# Shaping a minibinder against a clostridial acetyltransferase

A tyrosine stood out on one strand of our target, offering its broad ring to the binder's leucine and isoleucine side chains. That target was the 30S ribosomal protein S5 alanine N-acetyltransferase from Clostridium, and the binder was a helical protein of 68 residues.

Target sequence: MKSTYETERLVLTILDENDSDKVVDYVVRNREFFSQVEPQREDEFYTVDFQTEELRGDFKYIQDRIFLRLWVFNKGNYDKIVGKVTVYNIVPYAFLSCHIGYKSDKDVASKGIMTESVKAGIKIMFEGYGMHRIEAYALPNNKASIRVLEKLGFIYEGMANKFLEVNGKWEDHLHYALINE

Starting binder: MELTKAEIVERLSGEPNGLRSLALYYVLFKVENRHPDGIVPEEEYEKIFRIAKASALEILLESNVSGR

Backbone model:
């Protein structure tokens, strides 16, 4: 069963294994764009069978409330994914914390789509999951991502030195958090 | 050689840092999907781990890949 959230311009929804063609379109269209930062994926990643398996796994863990992945569409165009919001490291009582990541589409102009999408994710996690704290990371030179976090009221907490290996190099990341007040 | 879910969790518990948590999550994803009985040939585990690591890195890098 799908769970769907609407914003002013967008629909954010959980997808299941029957939606793999939409995900294949998204990852194929953006293959070159994503490979600028992310590890290259093998050819099987870009197949319906692979993405069917990914969606089946996602759906299971979303139902277990360990993980949330919302696929983003423009209202009126439910065939073309324009982004993705992922909530991970969901830690229960005592911490009530999670991390949020987001990914756009090569053809989406800077029109606040990711800000609107992440805002919806924040609301779901604060109101639906009862989270107290949401964390996010960004490379220091990624002004677009930093601007999304700042617009949404995330507070800079410090540099995570040599946080993540990107293409063979350990990269510093800026650490941000948003508190549910 | 075959691995149980418990043996896989033990192997992943030796991974340091935040990648460990995401890698564990993604490996268990694949194990439960592909091998619901929890018994995994070692060469299949190695493939699953490689795929899961790439998926975990994707999530960690998501905020760094955005449109104009």
């Amino acid at each position: 069963m799908k769970s769907t959230y609407e914003t002013e311009r967008l629909v954010l929804t959980i997808l299941d294994e029957n939606d793999s063609d939409k995900v294949v379109d998204y990852v194929v269209r953006n293959r070159e764009f994503f490979s600028q930062v992310e590890p290259q994926r093998e050819d099987e990643f870009y197949t319906v069978d692979f993405q069917t398996e990914e969606l089946r796994g996602d759906f299971k863990y979303i139902q277990d409330r360990i993980f949330l992945r919302l696929w983003v569409f423009n209202k009126g165009n439910y065939d073309k994914i324009v982004g993705k919001v992922t909530v991970y490291n969901i830690v229960p009582y005592a911490f009530l914390s999670c991390h949020i990541g987001y990914k756009s589409d090569k053809d989406v102009a800077s029109k606040g789509i990711m800000t609107e999408s992440v805002k919806a994710g924040i609301k779901i996690m604060f109101e639906g999951y009862g989270m107290h704290r949401i964390e996010a990371y960004a490379l220091p030179n990624n002004k677009a991502s930093i601007r999304v976090l700042e617009k949404l009221g995330f507070i800079y907490e410090g540099m995570a030195n040599k946080f993540l290996e990107v293409n063979g190099k350990w990269e510093d990341h800026l650490h941000y958090a948003l508190i549910n007040e | 050689m075959e691995l149980t879910k418990a043996e896989i969790v033990e192997r992943l518990s030796g991974e340091p840092n935040g990648l460990r948590s995401l890698a564990l999550y993604y490996v268990l994803f694949k194990v439960e999907n592909r091998h619901p009985d929890g018994i995994v040939p070692e060469e299949e585990y190695e493939k699953i781990f490689r795929i899961a690591k790439a998926s975990a890195l994707e999530i960690l890098l998501e905020s760094n890949v955005s449109g104009r």

The tyrosine was Y88. Around it, the binder's second and third helices met aromatic and charged side chains, including the target's Y61, E53, K84 and K103. Every structure and binding effect you will meet here was computed, never measured. A script chose each round's replacements and made them in the running best binder.

## 1. L28F/E58R

For L28F/E58R, the model expected binding to fall sharply. L28, in helix 2, had no lasting target contact, but E58, in helix 3, had formed salt bridges with the target's R41, K84 and K103. The variant found no reliable pose. Charge repulsion was a plausible cause, though the pairing left that unproven.

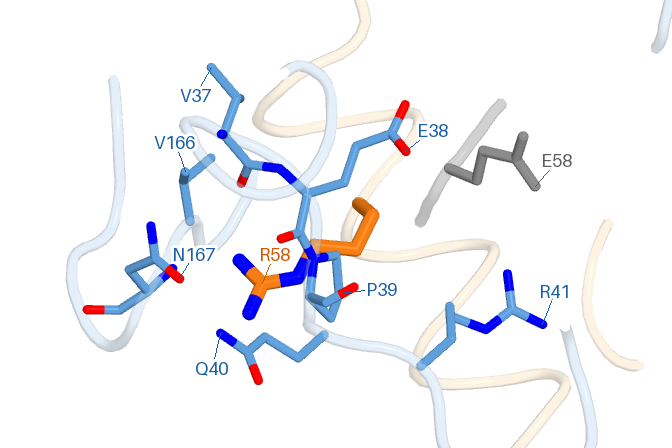
E58R overlaid on the earlier pose near target E38, P39 and R41, with the old side chain gray, the new one orange and target residues blue. In every panel, a dashed line is a polar contact in that particular model; the text counts only contacts that most of the models share.

## 2. E32S/L61Q

Upon E32S/L61Q, the predicted complex formed about as readily. Position 32, in helix 2, made no lasting contact either way. In helix 3, glutamine kept leucine's packing on target L164 and traded contacts with E38 and V166 for a hydrogen bond to the E165 backbone, perhaps an even exchange. Neither replacement was kept.

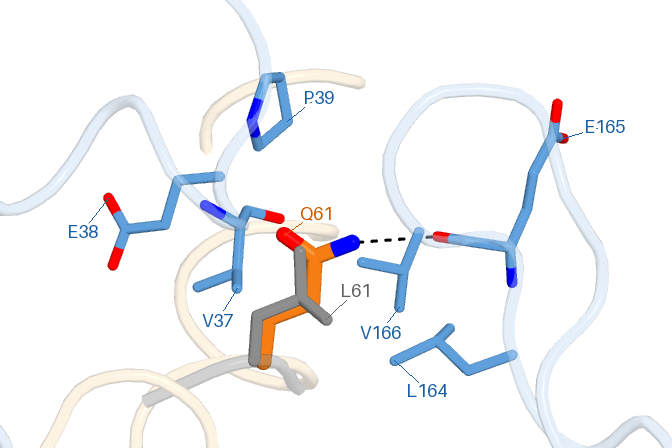
L61Q beside target E38, L164, E165 and V166.

## 3. E58Q

In this binder, E58Q left predicted binding essentially unchanged. Glutamine gave up the salt bridges but hydrogen-bonded to target E38 and R41 and leaned on F45. It also removed a negative charge close to E38, which may have offset the loss. E58 stayed.

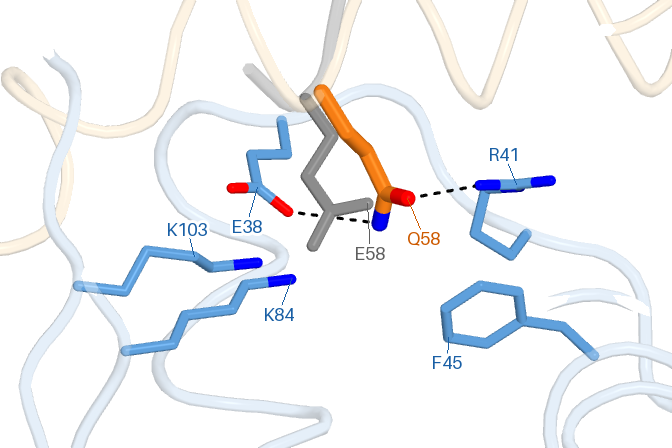
E58Q among target E38, R41, F45, K84 and K103.

## 4. R50M/L57R

R50M/L57R was likely a major setback, by the model's estimate. In helix 3, R50 had paired with target E42, while L57 had rested against P39 and L164. With no dependable pose for the variant, we could not tell whether removing a salt bridge or charging a nonpolar contact mattered more.

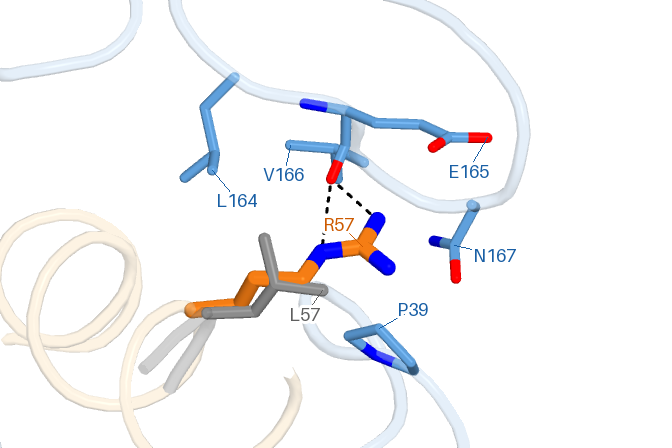
L57R near target P39, L164 and V166.

## 5. E32Q/E58N

For E32Q/E58N, the model expected a steep drop in binding, and it could not place the binder with confidence. E32 had no persistent partner, so suspicion fell on position 58. Asparagine, a carbon shorter than the tolerated glutamine, may have failed to reach its polar neighbours, though it was never tested alone.

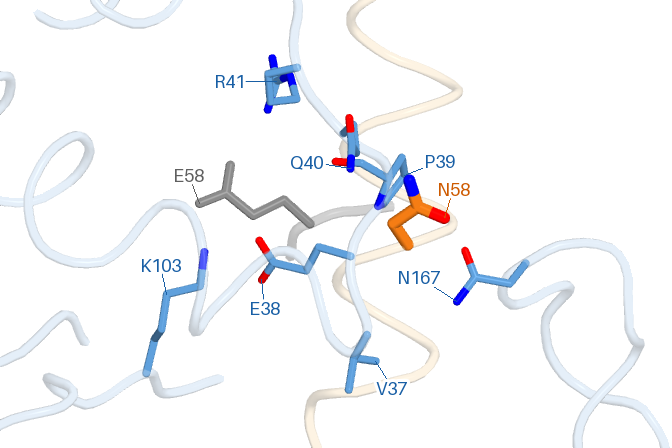
E58N overlaid on the earlier pose near target E38, R41 and K103.

## 6. F29W/S63N

Upon F29W/S63N, the modelled complex formed more readily. In helix 2, F29 had lain against target G57 and Y61; the larger tryptophan also covered E53, R56 and K60 and hydrogen-bonded to the E53 backbone. In helix 3, serine had already bonded to the Y102 backbone, and asparagine extended that bonding to target I100 and Y137. Either could explain the gain, and both entered the running best.

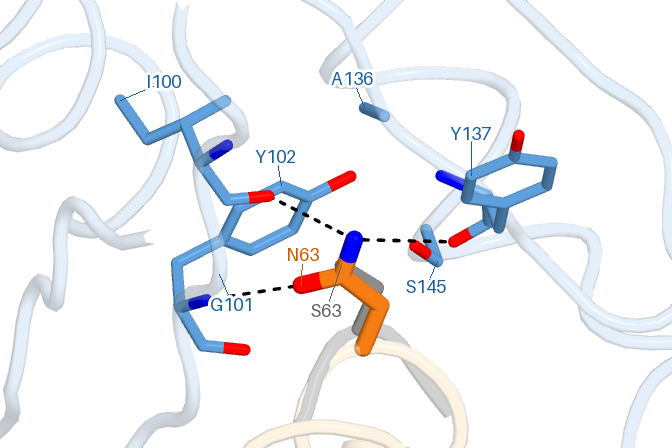
S63N beside target I100, Y102, Y137 and S145.

## 7. N63V

In this binder, N63V reduced predicted binding. Valine's side chain cannot hydrogen-bond, and the links to the target backbone vanished, leaving it against target F33 in a shifted pose. The binder's E62 also lost its bond to target T86. N63 seemed to hold this end of the helix in place, and it stayed.

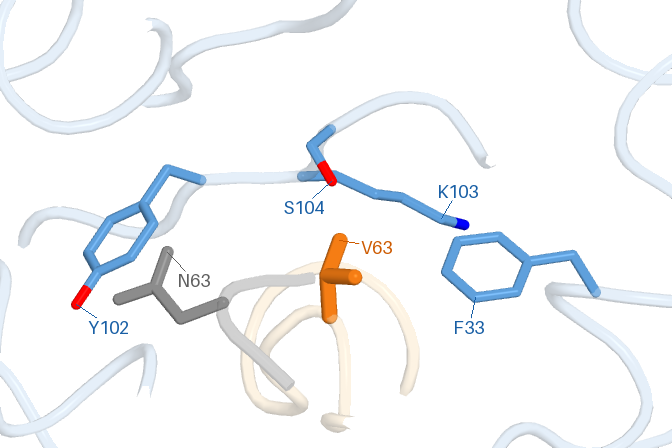
N63V near target F33, Y102 and K103, with the old binder overlaid on the new pose.

## 8. E62V

E62V was a predicted setback. This helix 3 glutamate had formed a salt bridge with target K84 and hydrogen bonds with T86 and the Y102 backbone. Valine settled against Y102, Y137 and S145 as the pose moved, but that packing apparently could not replace the polar anchoring.

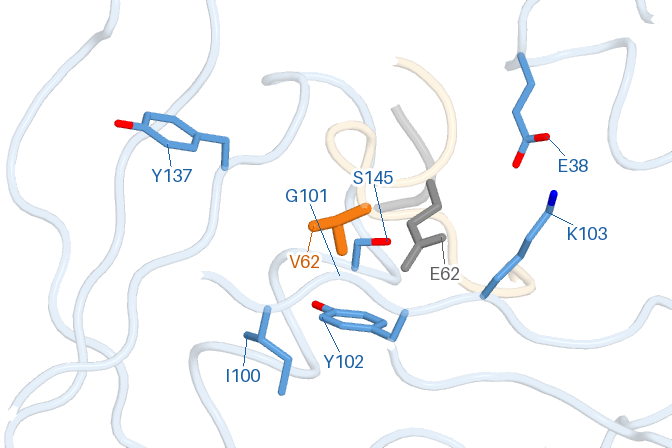
E62V near target Y102, K103, Y137 and S145.

## 9. N33Y/L61Q

For N33Y/L61Q, the model expected binding to rise. In helix 2, asparagine had hydrogen-bonded to target E53; tyrosine lay along E53 and R56 and bonded to R56. Q61 again reached the target's E165 backbone. The neutral result in round 2 hinted that tyrosine contributed more, but neither replacement was isolated. Both joined the running best.

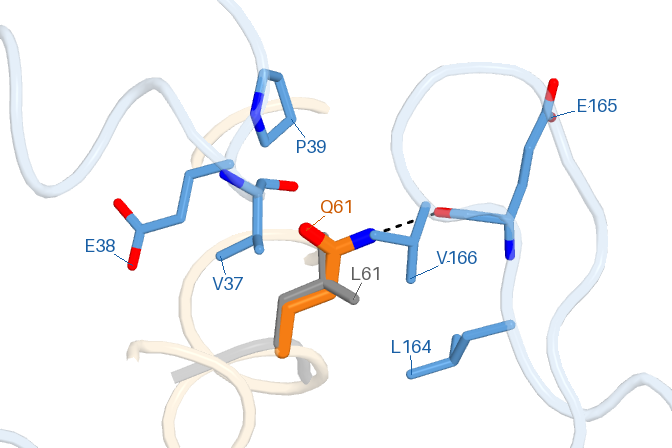
L61Q beside target P39, L164 and E165.

## 10. E58K

Upon E58K, the complex was predicted to form far less readily, with no trustworthy pose. In the running best, E58 paired with target R69, K84 and K103. This lone charge reversal supported the suspicion from round 1 that the basic cluster repelled a positive side chain.

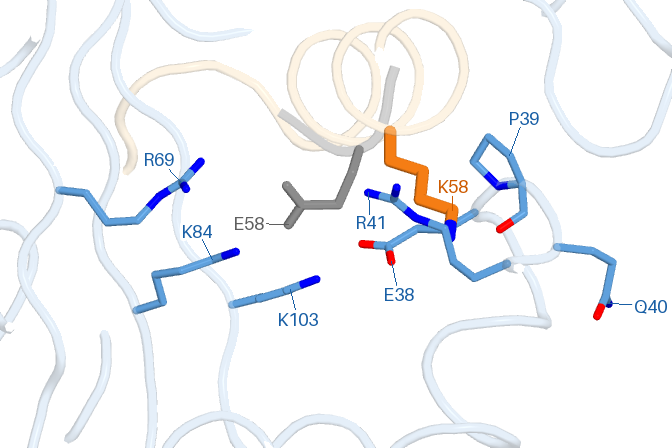
E58K overlaid on the earlier pose near target R69, K84 and K103.

## 11. R68T

In this binder, R68T did not noticeably alter computed binding. The terminal arginine had only grazed target V108 and A109. Threonine touched S104, while the binder's V65 lost contact with target V37. This loop position seemed peripheral, and R68 remained.

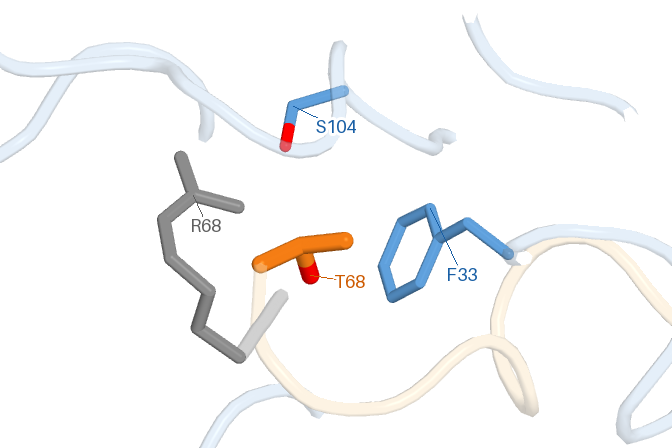
R68T near target F33 and S104, with the old binder overlaid on the new pose.

## 12. G18Q

G18Q was likely an improvement in predicted binding. Glycine, in helix 2, had made no lasting contact, whereas glutamine reached a hydrogen bond with target H99. That bond, or glutamine's greater preference for helices, could account for the gain. Q18 was carried forward.

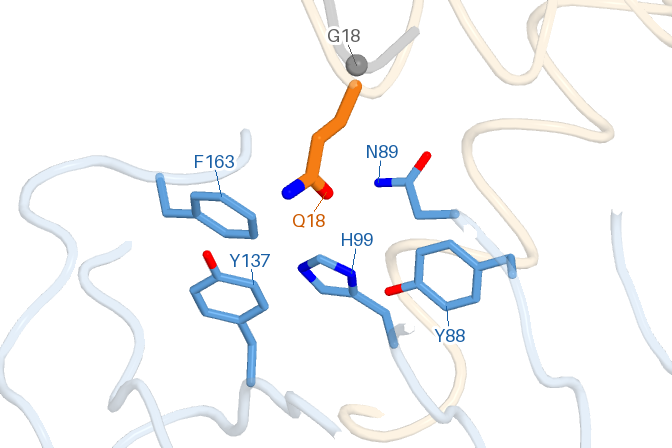
G18Q near target Y88, N89 and H99.

## 13. R50Y/N64H

For R50Y/N64H, the model expected binding to fall heavily and offered no credible pose. R50 had paired with target E42, and N64, at the end of helix 3, had touched L139 and hydrogen-bonded to H173. Both poorly scoring pairs that removed R50 carried another replacement, so its own importance stayed uncertain.

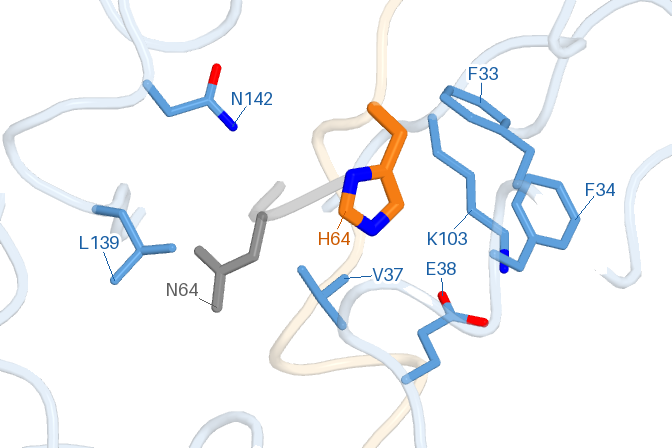
N64H overlaid on the earlier pose near target F34, L139 and N142.

## 14. R34F

Upon R34F, the modelled complex formed much less readily. This helix 2 arginine had formed salt bridges with target E44 and E53; phenylalanine merely rested against E53. The binder's W29 and Y33 also lost contacts with E53, suggesting that the positive charge helped seat this whole stretch.

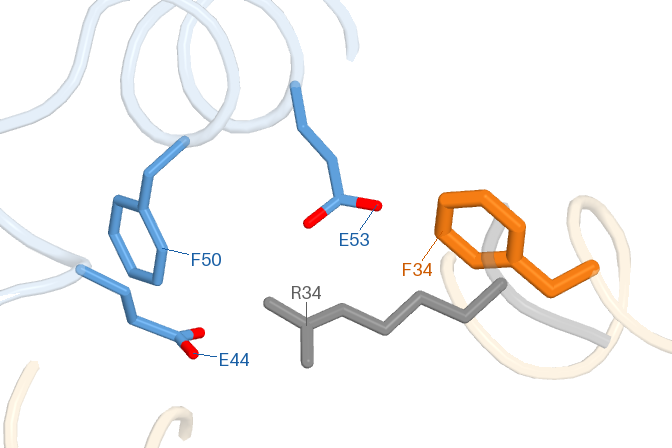
R34F beside target E44, F50 and E53.

## 15. I59V

In this binder, I59V weakened predicted binding. Isoleucine, in helix 3, had spanned target T86 and Y88, but valine touched only Y88. Removing a single methyl group probably left a gap against the strand.

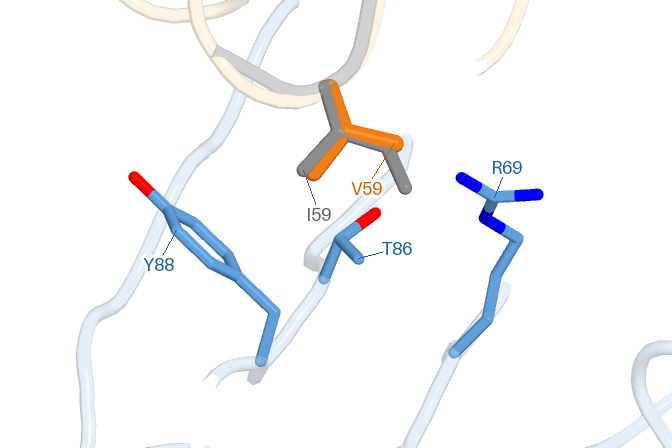
I59V near target R69, T86 and Y88.

## 16. L22I

L22I was likely a step forward, according to the model, and it entered the running best. Both side chains at this helix 2 position lay against target Y88, so the contacts did not explain the gain.

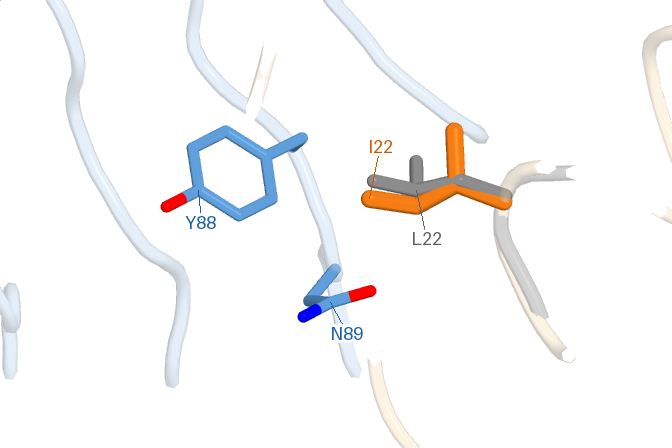
L22I beside target Y88 and N89.

## 17. Y26Q

For Y26Q, the model expected a large fall in binding. This helix 2 tyrosine had only brushed target E54, D58 and R69. Glutamine touched Y61, but the binder's I22 lost target Y88, and its Y25 and W29 lost hydrogen bonds. The ring may have braced its neighbours despite making little contact itself.

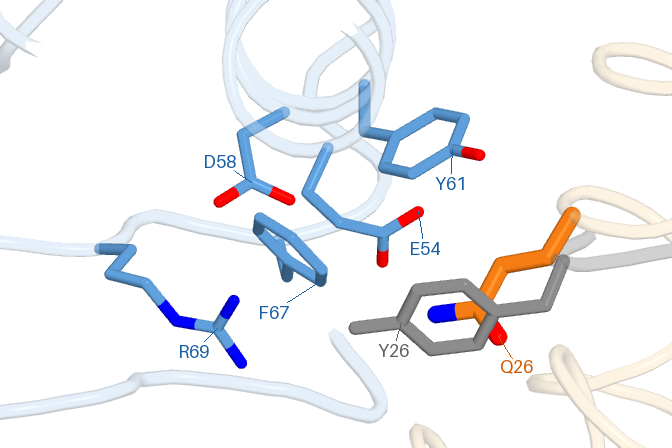
Y26Q near target E54, D58, Y61 and R69.

## What this target wanted

The overall best came from round 16 and carried G18Q/L22I/F29W/N33Y/L61Q/S63N. It was predicted to bind far better than the start, with a confidently modelled interface, although the Q18 bond to target H99 was not among its final contacts.

Final binder: MELTKAEIVERLSGEPNQLRSIALYYVLWKVEYRHPDGIVPEEEYEKIFRIAKASALEILQENNVSGR

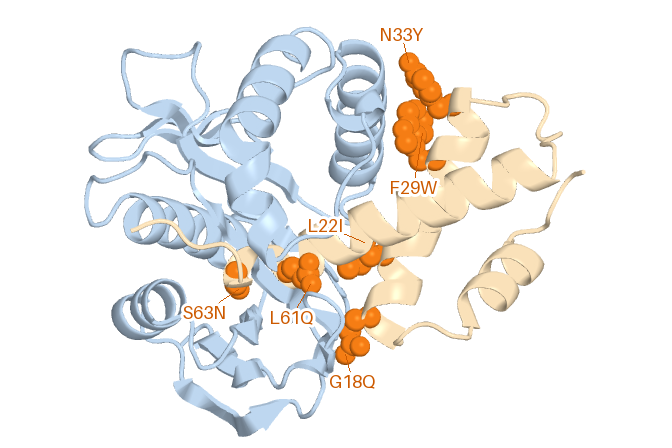
The final complex, with the target pale blue, the binder pale orange and side chains that differ from the start as orange spheres.

On binder helix 2, the predictions favored isoleucine at 22 against target Y88, glutamine over glycine at 18, tyrosine retained at 26, and arginine at 34 facing target E44 and E53. Large aromatics at 29 and 33 suited the target helix running from E53 to Y61, though each arrived with a partner.

On helix 3, they favored glutamate or glutamine at 58, isoleucine at 59 across target T86 and Y88, glutamate at 62 for target K84 and T86, and asparagine at 63 to bond with the target backbone. Glutamine fitted at 61, and R50, L57 and N64 looked safest left alone, on paired evidence only.

Above all, the predictions argued against a positive charge at 58, a smaller side chain at 59, and nonpolar substitutes for the polar anchors at 34, 62 and 63.